The target was a lysozyme from Bacteroidota, or possibly one domain of it: MKQTLKYLVLHCTATPEGRDVTAADIRRMHTSPKSAGGRGWSKPGYTDIIRLDGTVERIVDNNEDNFVDPWEITNGAKGYNAVSRHVVYAGGCDKNMNPKDSRTAAQKSAMAKYVRDFHAKHPNVKIIGHRDLSPDLNGNGVIEPYEWMKACPSFDVAAWLKEIGITQ

The starting design was a 74-residue minibinder: DDDDDEEDMMNYMQLMDEMEDYMEDAIKKLMKKGDKADAKKMMKKYHKYKEKMKQMFLKGFDIESMEAFFKSFQ

Backbone model:
Amino acid sequence: MKQTLKYLVLHCTATPEGRDVTAADIRRMHTSPKSAGGRGWSKPGYTDIIRLDGTVERIVDNNEDNFVDPWEITNGAKGYNAVSRHVVYAGGCDKNMNPKDSRTAAQKSAMAKYVRDFHAKHPNVKIIGHRDLSPDLNGNGVIEPYEWMKACPSFDVAAWLKEIGITQ
Amino acid sequence: DDDDDEEDMMNYMQLMDEMEDYMEDAIKKLMKKGDKADAKKMMKKYHKYKEKMKQMFLKGFDIESMEAFFKSFQ
């Protein structure tokens, strides 16, 4: 049974800056058996990936309507996947695996277009970063850095949305 | 050599995801019970262990050593 789309969740692959990641790479990493170094999932974690050169590749089919059909579900955020669409960019760490907004100029342009097009079509769907889904430990309605389960997508999505002209 | 680095990276990332899932589930259960102080302590532990795992990976520890560390706090 499908549910109403509530979130677009922005992710990074948490891989070193300068290393490209393709849709095929994501499918292999997420759905290969654990014995082969994969996650063993039945579906990849994301709908689309934004490669280093700004190319947007579809990972899992999606009809882009206001619902999340069971066949569209991806495993990007436990507990939220039935109401979310996920988009990832290749990167998110420096060469020492520290979180970094590693988006290339092409990726920033592609992500801005992706998010603006999404928001125009789905004005009531919240656009957030993966770390924004972390537990709200102090109950104040704001997810602060000490509450992050991860730094993904390695930049402040709310601030970035303001920079690109999106009010939500 | 690049293939070996990719396999090591995939193994590391898989193990970090398993730790994250384990710790997130534990923290969310504590929050549901109203044990907010214990949830905060668990989150601090998680960040400490996450940093330790990253340092082990960067120093070239094998996946078995990192798995043993993860098991030691489950």

The binder laid two helices across a site made mostly of loops. Its first helix ran from target T15 and P16, past R39 and K150, to P135, and the second returned over target L137, Y146 to M149, and N96 to N98. Every structure and binding outcome here was computed, not measured. Each variant was built on the best design so far, the baseline, and compared with it.

We began with D17Q/M31L/K36R/M43H, and carrying these, the binder was predicted to attach more firmly. On the second helix, H43 added hydrogen bonds to the backbone of target E147 and W148, while R36 bonded to that of D136 and L137, which lysine had only grazed. Binder L31 stayed against target L137, and Q17 gave up a salt bridge to target R39. The new hydrogen bonds plausibly outweighed that loss, and all four substitutions entered the baseline.

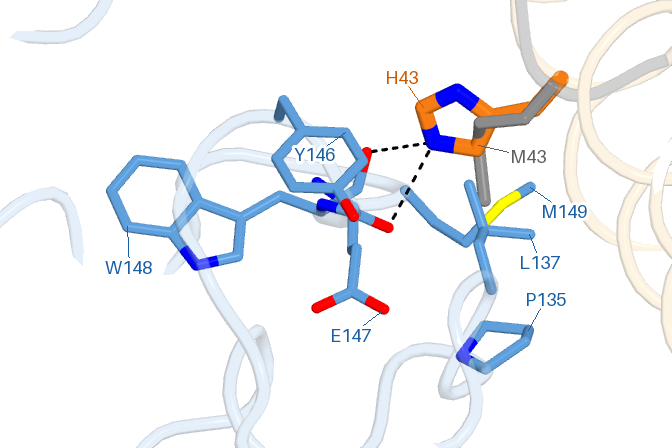
M43H near target L137, E147 and W148, with the old side chain gray, the new one orange and target residues blue. Only one of the repeated predictions is pictured each time, with dashes for its possible hydrogen bonds; the text follows the consensus of the predictions, so the two can differ.

When E24R/L31H was introduced, predicted binding weakened sharply, and no reliable placement emerged. These first-helix positions had rested against target P135, M149 and L137, a nonpolar surface that may have suited arginine and histidine poorly. The baseline stood.

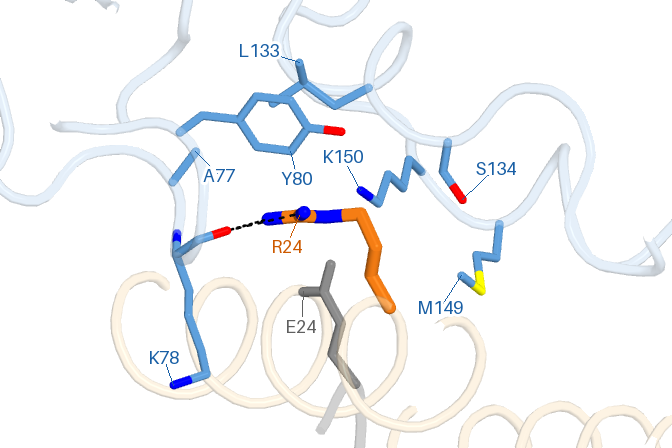
E24R with target K78, M149 and K150.

For M13A/E20K/Y46F/K54L, the computed outlook was strongly negative. The complex could not be modelled with confidence, so we had only the old contacts to go on. Binder M13 had touched target T15 and M29, E20 had paired with target K150, and Y46 and K54 had hydrogen-bonded to the target's M149 backbone and N98. The variant reversed a complementary charge and removed both donors at once, and it was dropped.

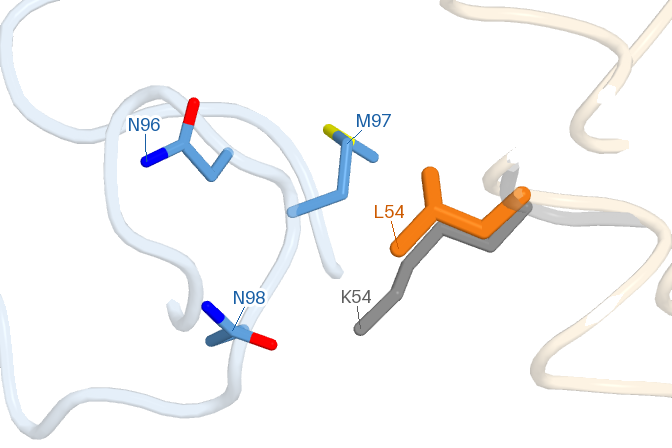
K54L, laid onto the earlier design's pose, beside target N96, M97 and N98.

The modelled interaction of N11R/H43T lost a great deal of strength against the baseline. Binder R11 settled against target G37, but T43 kept only target L137, losing the hydrogen bonds to the E147 and W148 backbone. Threonine was probably too short to reach them.

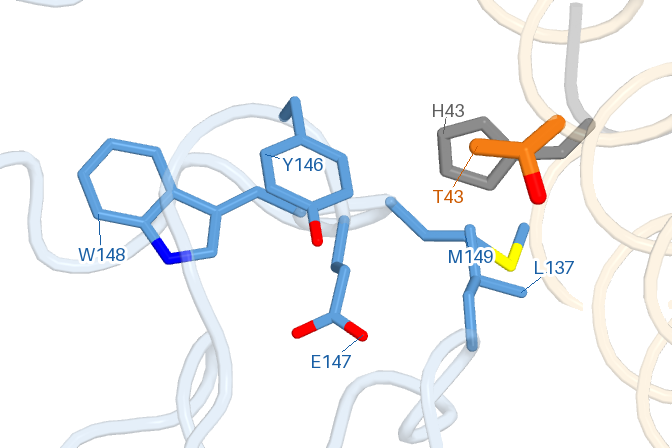
H43T with target L137, E147 and W148.

With M13E/H43I, the binder was expected to hold far less firmly, and its position became uncertain. Isoleucine had no side-chain group to replace the hydrogen bonds of binder H43, and glutamate brought a charge where methionine had met target T15 and M29. Either could have been responsible.

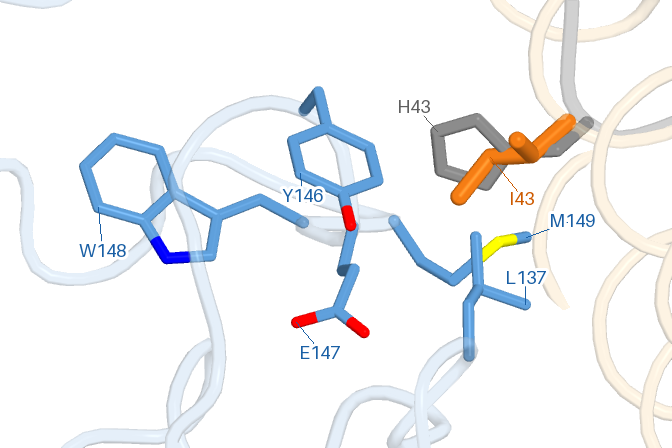
H43I with target L137, E147 and W148.

Introducing N11E/E20V/D25N/R36T made predicted binding much weaker, with no dependable model of the complex. Binder N11 and D25 had only brushed the target. The likelier costs were the salt bridge from binder E20 to target K150, and the reach of binder R36 to the backbone of target D136 and L137.

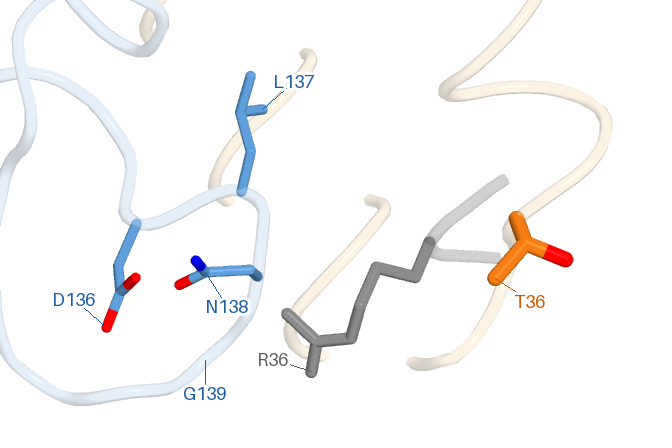
R36T, laid onto the earlier design's pose, beside target D136 to G139.

The predicted outlook for M9E/M10T was about neutral. Early in the first helix, E9 kept target P16 and exchanged contact with M97 for a salt bridge to R19, while T10 lost target M29. Gain and loss may have cancelled, and the baseline stayed as it was.

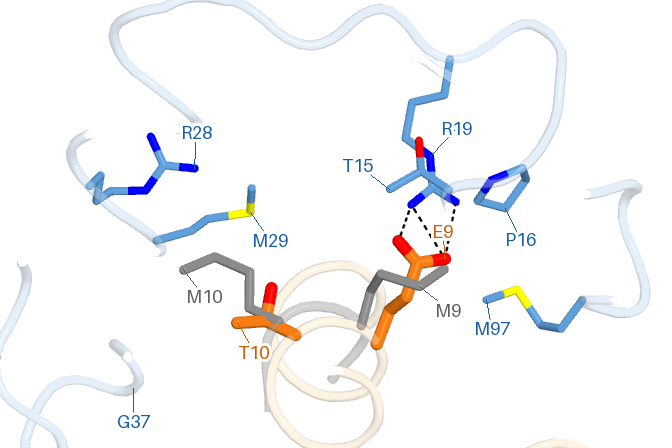
M9E/M10T with target P16, R19, M29 and M97.

M9K/E24K/D25Q/R36N fell far short of the baseline in computed strength and had no trustworthy placement. Binder K9 would have sat near target R19, and K24 near target K78 and K150, so repulsion was one possible cause. Shortening binder R36 also put its hydrogen bonds to the target backbone at risk.

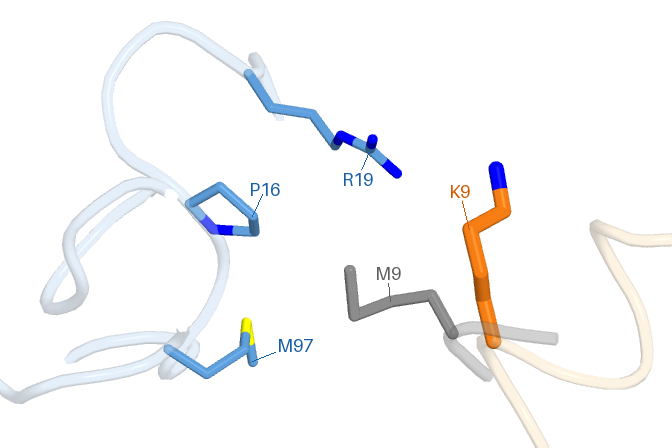
M9K, laid onto the earlier design's pose, beside target P16, R19 and M97.

Carrying M13Q/Q14R, the binder was predicted to attach far more firmly. Q13 traded methionine's contacts with target T15 and M29 for a hydrogen bond to the backbone of target A14. Binder R14 lay along target K34 as well as R39, and binder Q17 now reached target W41. Arginine beside two positive residues was hardly an obvious fit, but its long chain may have supplied useful contact. The pair joined the baseline, with the credit shared.

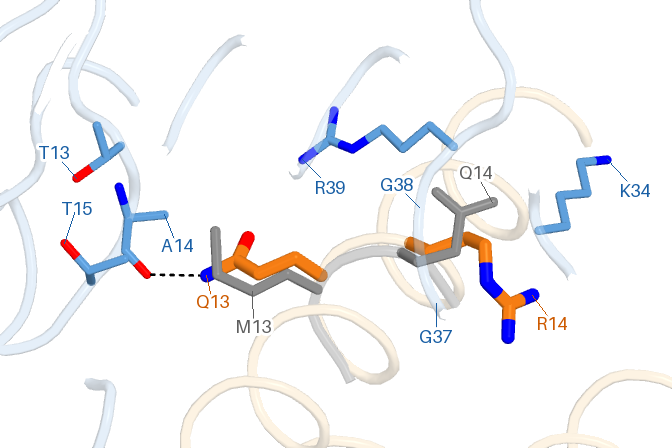
M13Q/Q14R with target A14, T15, K34 and R39.

Once E7I/M23A/E24L was added, predicted binding improved. Binder position 7 had no stable contact either way, and position 23 still only skimmed target M149. L24 touched target P135 and M149 just as glutamate had, and binder K28 lost P135, so the contacts alone did not explain the gain. Leucine may simply have suited those nonpolar neighbours better. All three were carried forward.

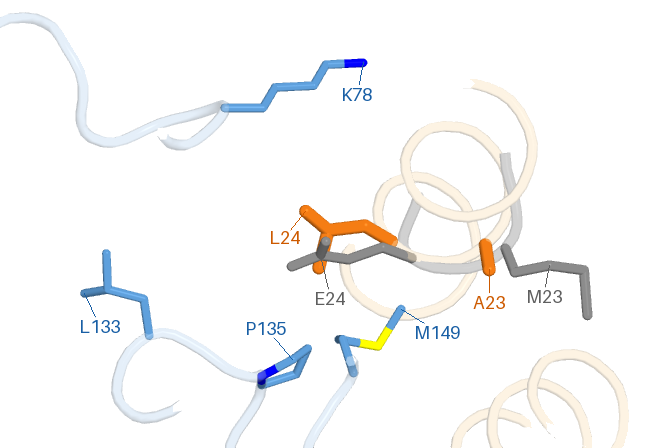
M23A/E24L with target P135 and M149.

R14Y/R36N/Y46W/F57L had a strongly negative predicted outlook. Binder Y14 added a hydrogen bond to target K34, and W46 preserved tyrosine's contacts with target M149. However, N36 lost the bonds to the target's D136 and L137 backbone, and L57 drew away from target M97. Binder E18 also lost its salt bridge to target K34, and Q17 its contact with W41. These losses presumably dominated.

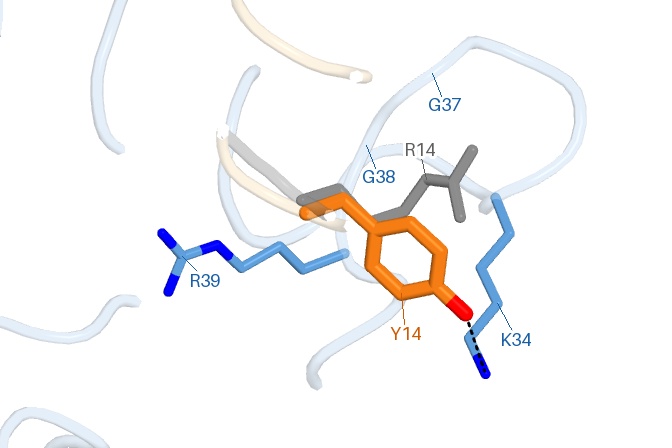
R14Y with target K34 and R39.

The computed interaction of E6Q/E20D/K40Q/K54W was weaker than the baseline's. Binder Q6 gave up a salt bridge to target R28, and D20 kept its bridge to target K150 but with less side-chain contact. On the second helix, Q40 loosened from target L137, while W54 swapped target M97 and N98 for a hydrogen bond to the N96 backbone. That bond, and a new one from binder Q13 to the target's T13 backbone, apparently did not compensate.

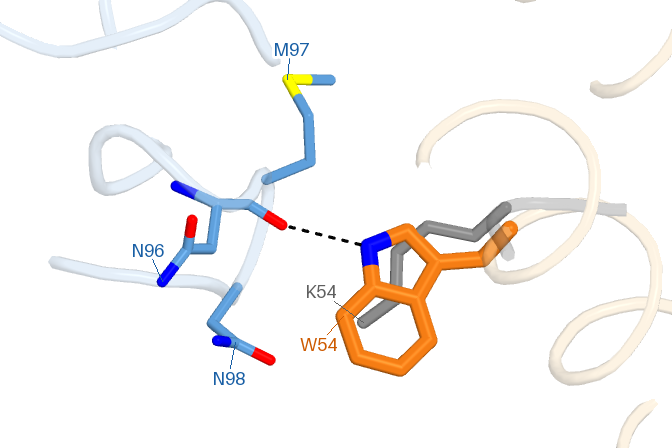
K54W with target N96, M97 and N98.

Bearing E6Y/L24A/R36G/K50Q, the binder was expected to attach less firmly. Y6 replaced the salt bridge to target R28 with a hydrogen bond to target D25 and contact with R28 and M29. Elsewhere the side chains shrank: A24 lost target P135, G36 made no lasting contact, and Q50 no longer bonded to the target's M149 backbone. Any benefit from tyrosine seemed to be outweighed.

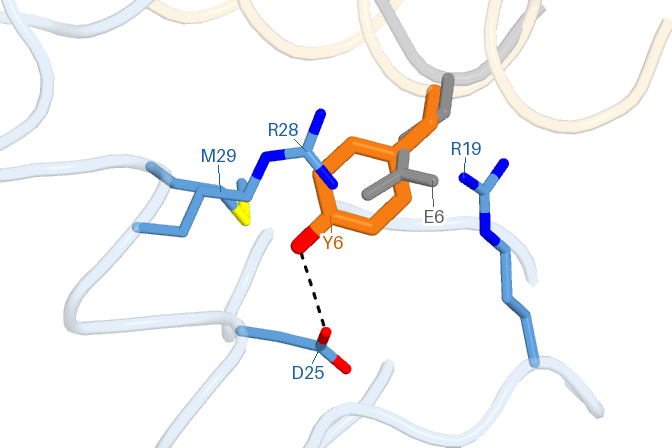
E6Y with target D25, R28 and M29.

When D3E/M9F was introduced, predicted binding stayed about the same. Binder position 3 remained without a steady partner, and F9 kept target M97 while shifting from P16 to T15. Binder Q13 and K54 gained hydrogen bonds to the target backbone, but Q17 and L58 lost contact with target R39 and N96. It looked like an even exchange, and the baseline was retained.

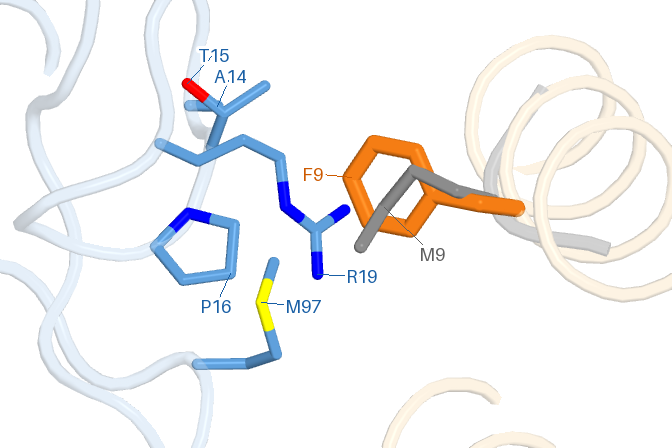
M9F with target T15, P16 and M97.

For E6A/A39L/Y46F/L58K, the modelled outlook was very unfavourable. Binder F46 still lay against target M149 but lacked the hydroxyl that had bonded to its backbone, and A6 lost the salt bridge to target R28. Binder L39 hardly reached the target, and E20 and K40 lost close contact with target K150 and L137. A new bond from binder K58 to the target's N96 backbone apparently could not offset all this.

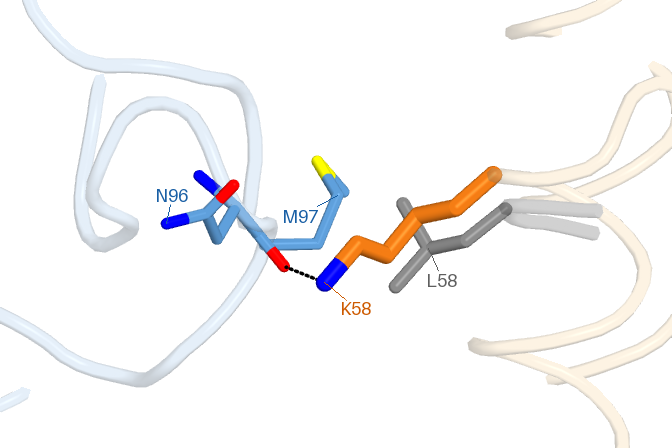
L58K with target N96 and M97.

The predicted interaction of L31W/H43L/Y46W lost much of the baseline's strength. Binder W31 rested on target L137, and W46 kept its hydrogen bond to the target's M149 backbone. L43 still touched target L137 and E147 but made no bonds to the E147 and W148 backbone. That was the clearest loss, although the bulk of the tryptophans could also have mattered.

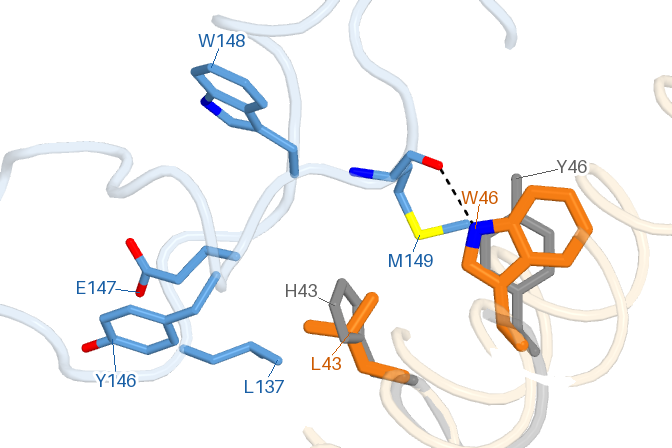
H43L/Y46W with target L137, E147, W148 and M149.

The best design therefore combined D17Q/M31L/K36R/M43H, M13Q/Q14R and E7I/M23A/E24L. Its interface was modelled with confidence, and it was predicted to bind far better than the start.

Its sequence was: DDDDDEIDMMNYQRLMQEMEDYALDAIKKLLKKGDRADAKKMHKKYHKYKEKMKQMFLKGFDIESMEAFFKSFQ

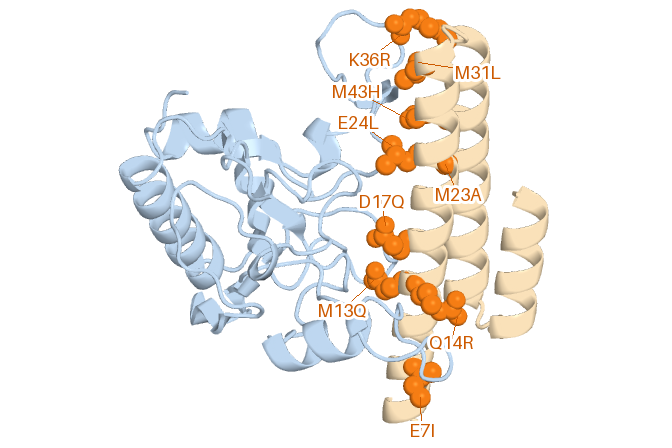
The final complex, with the target pale blue, the binder pale orange and the side chains that differ from the start as orange spheres.

So what did this target want? Substitutions always came in groups, so the lessons for single positions were inferences. Above all, the predictions favoured side chains able to hydrogen-bond to the target's loop backbone: binder Q13 to target A14, R36 to D136 and L137, H43 and H47 to the E147–W148 stretch, and Y46 and K50 to M149.

Around these, they favoured nonpolar binder L24 and I27 against target P135 and M149, and F57 and K54 against M97, with K54 also bonding to N98. Binder R14 and Q17 lay along the target's K34 to W41 loop, and binder E6, E18 and E20 paired with target R28, K34 and K150. Binder position 9 appeared more forgiving, accepting glutamate or phenylalanine.

The predictions argued against shortening binder R36, replacing H43 with threonine or an aliphatic residue, and putting a positive charge at binder position 20 or 24. Every variant that replaced binder Y46 also fared much worse, even when tryptophan kept its contacts, so tyrosine remained the favoured choice there.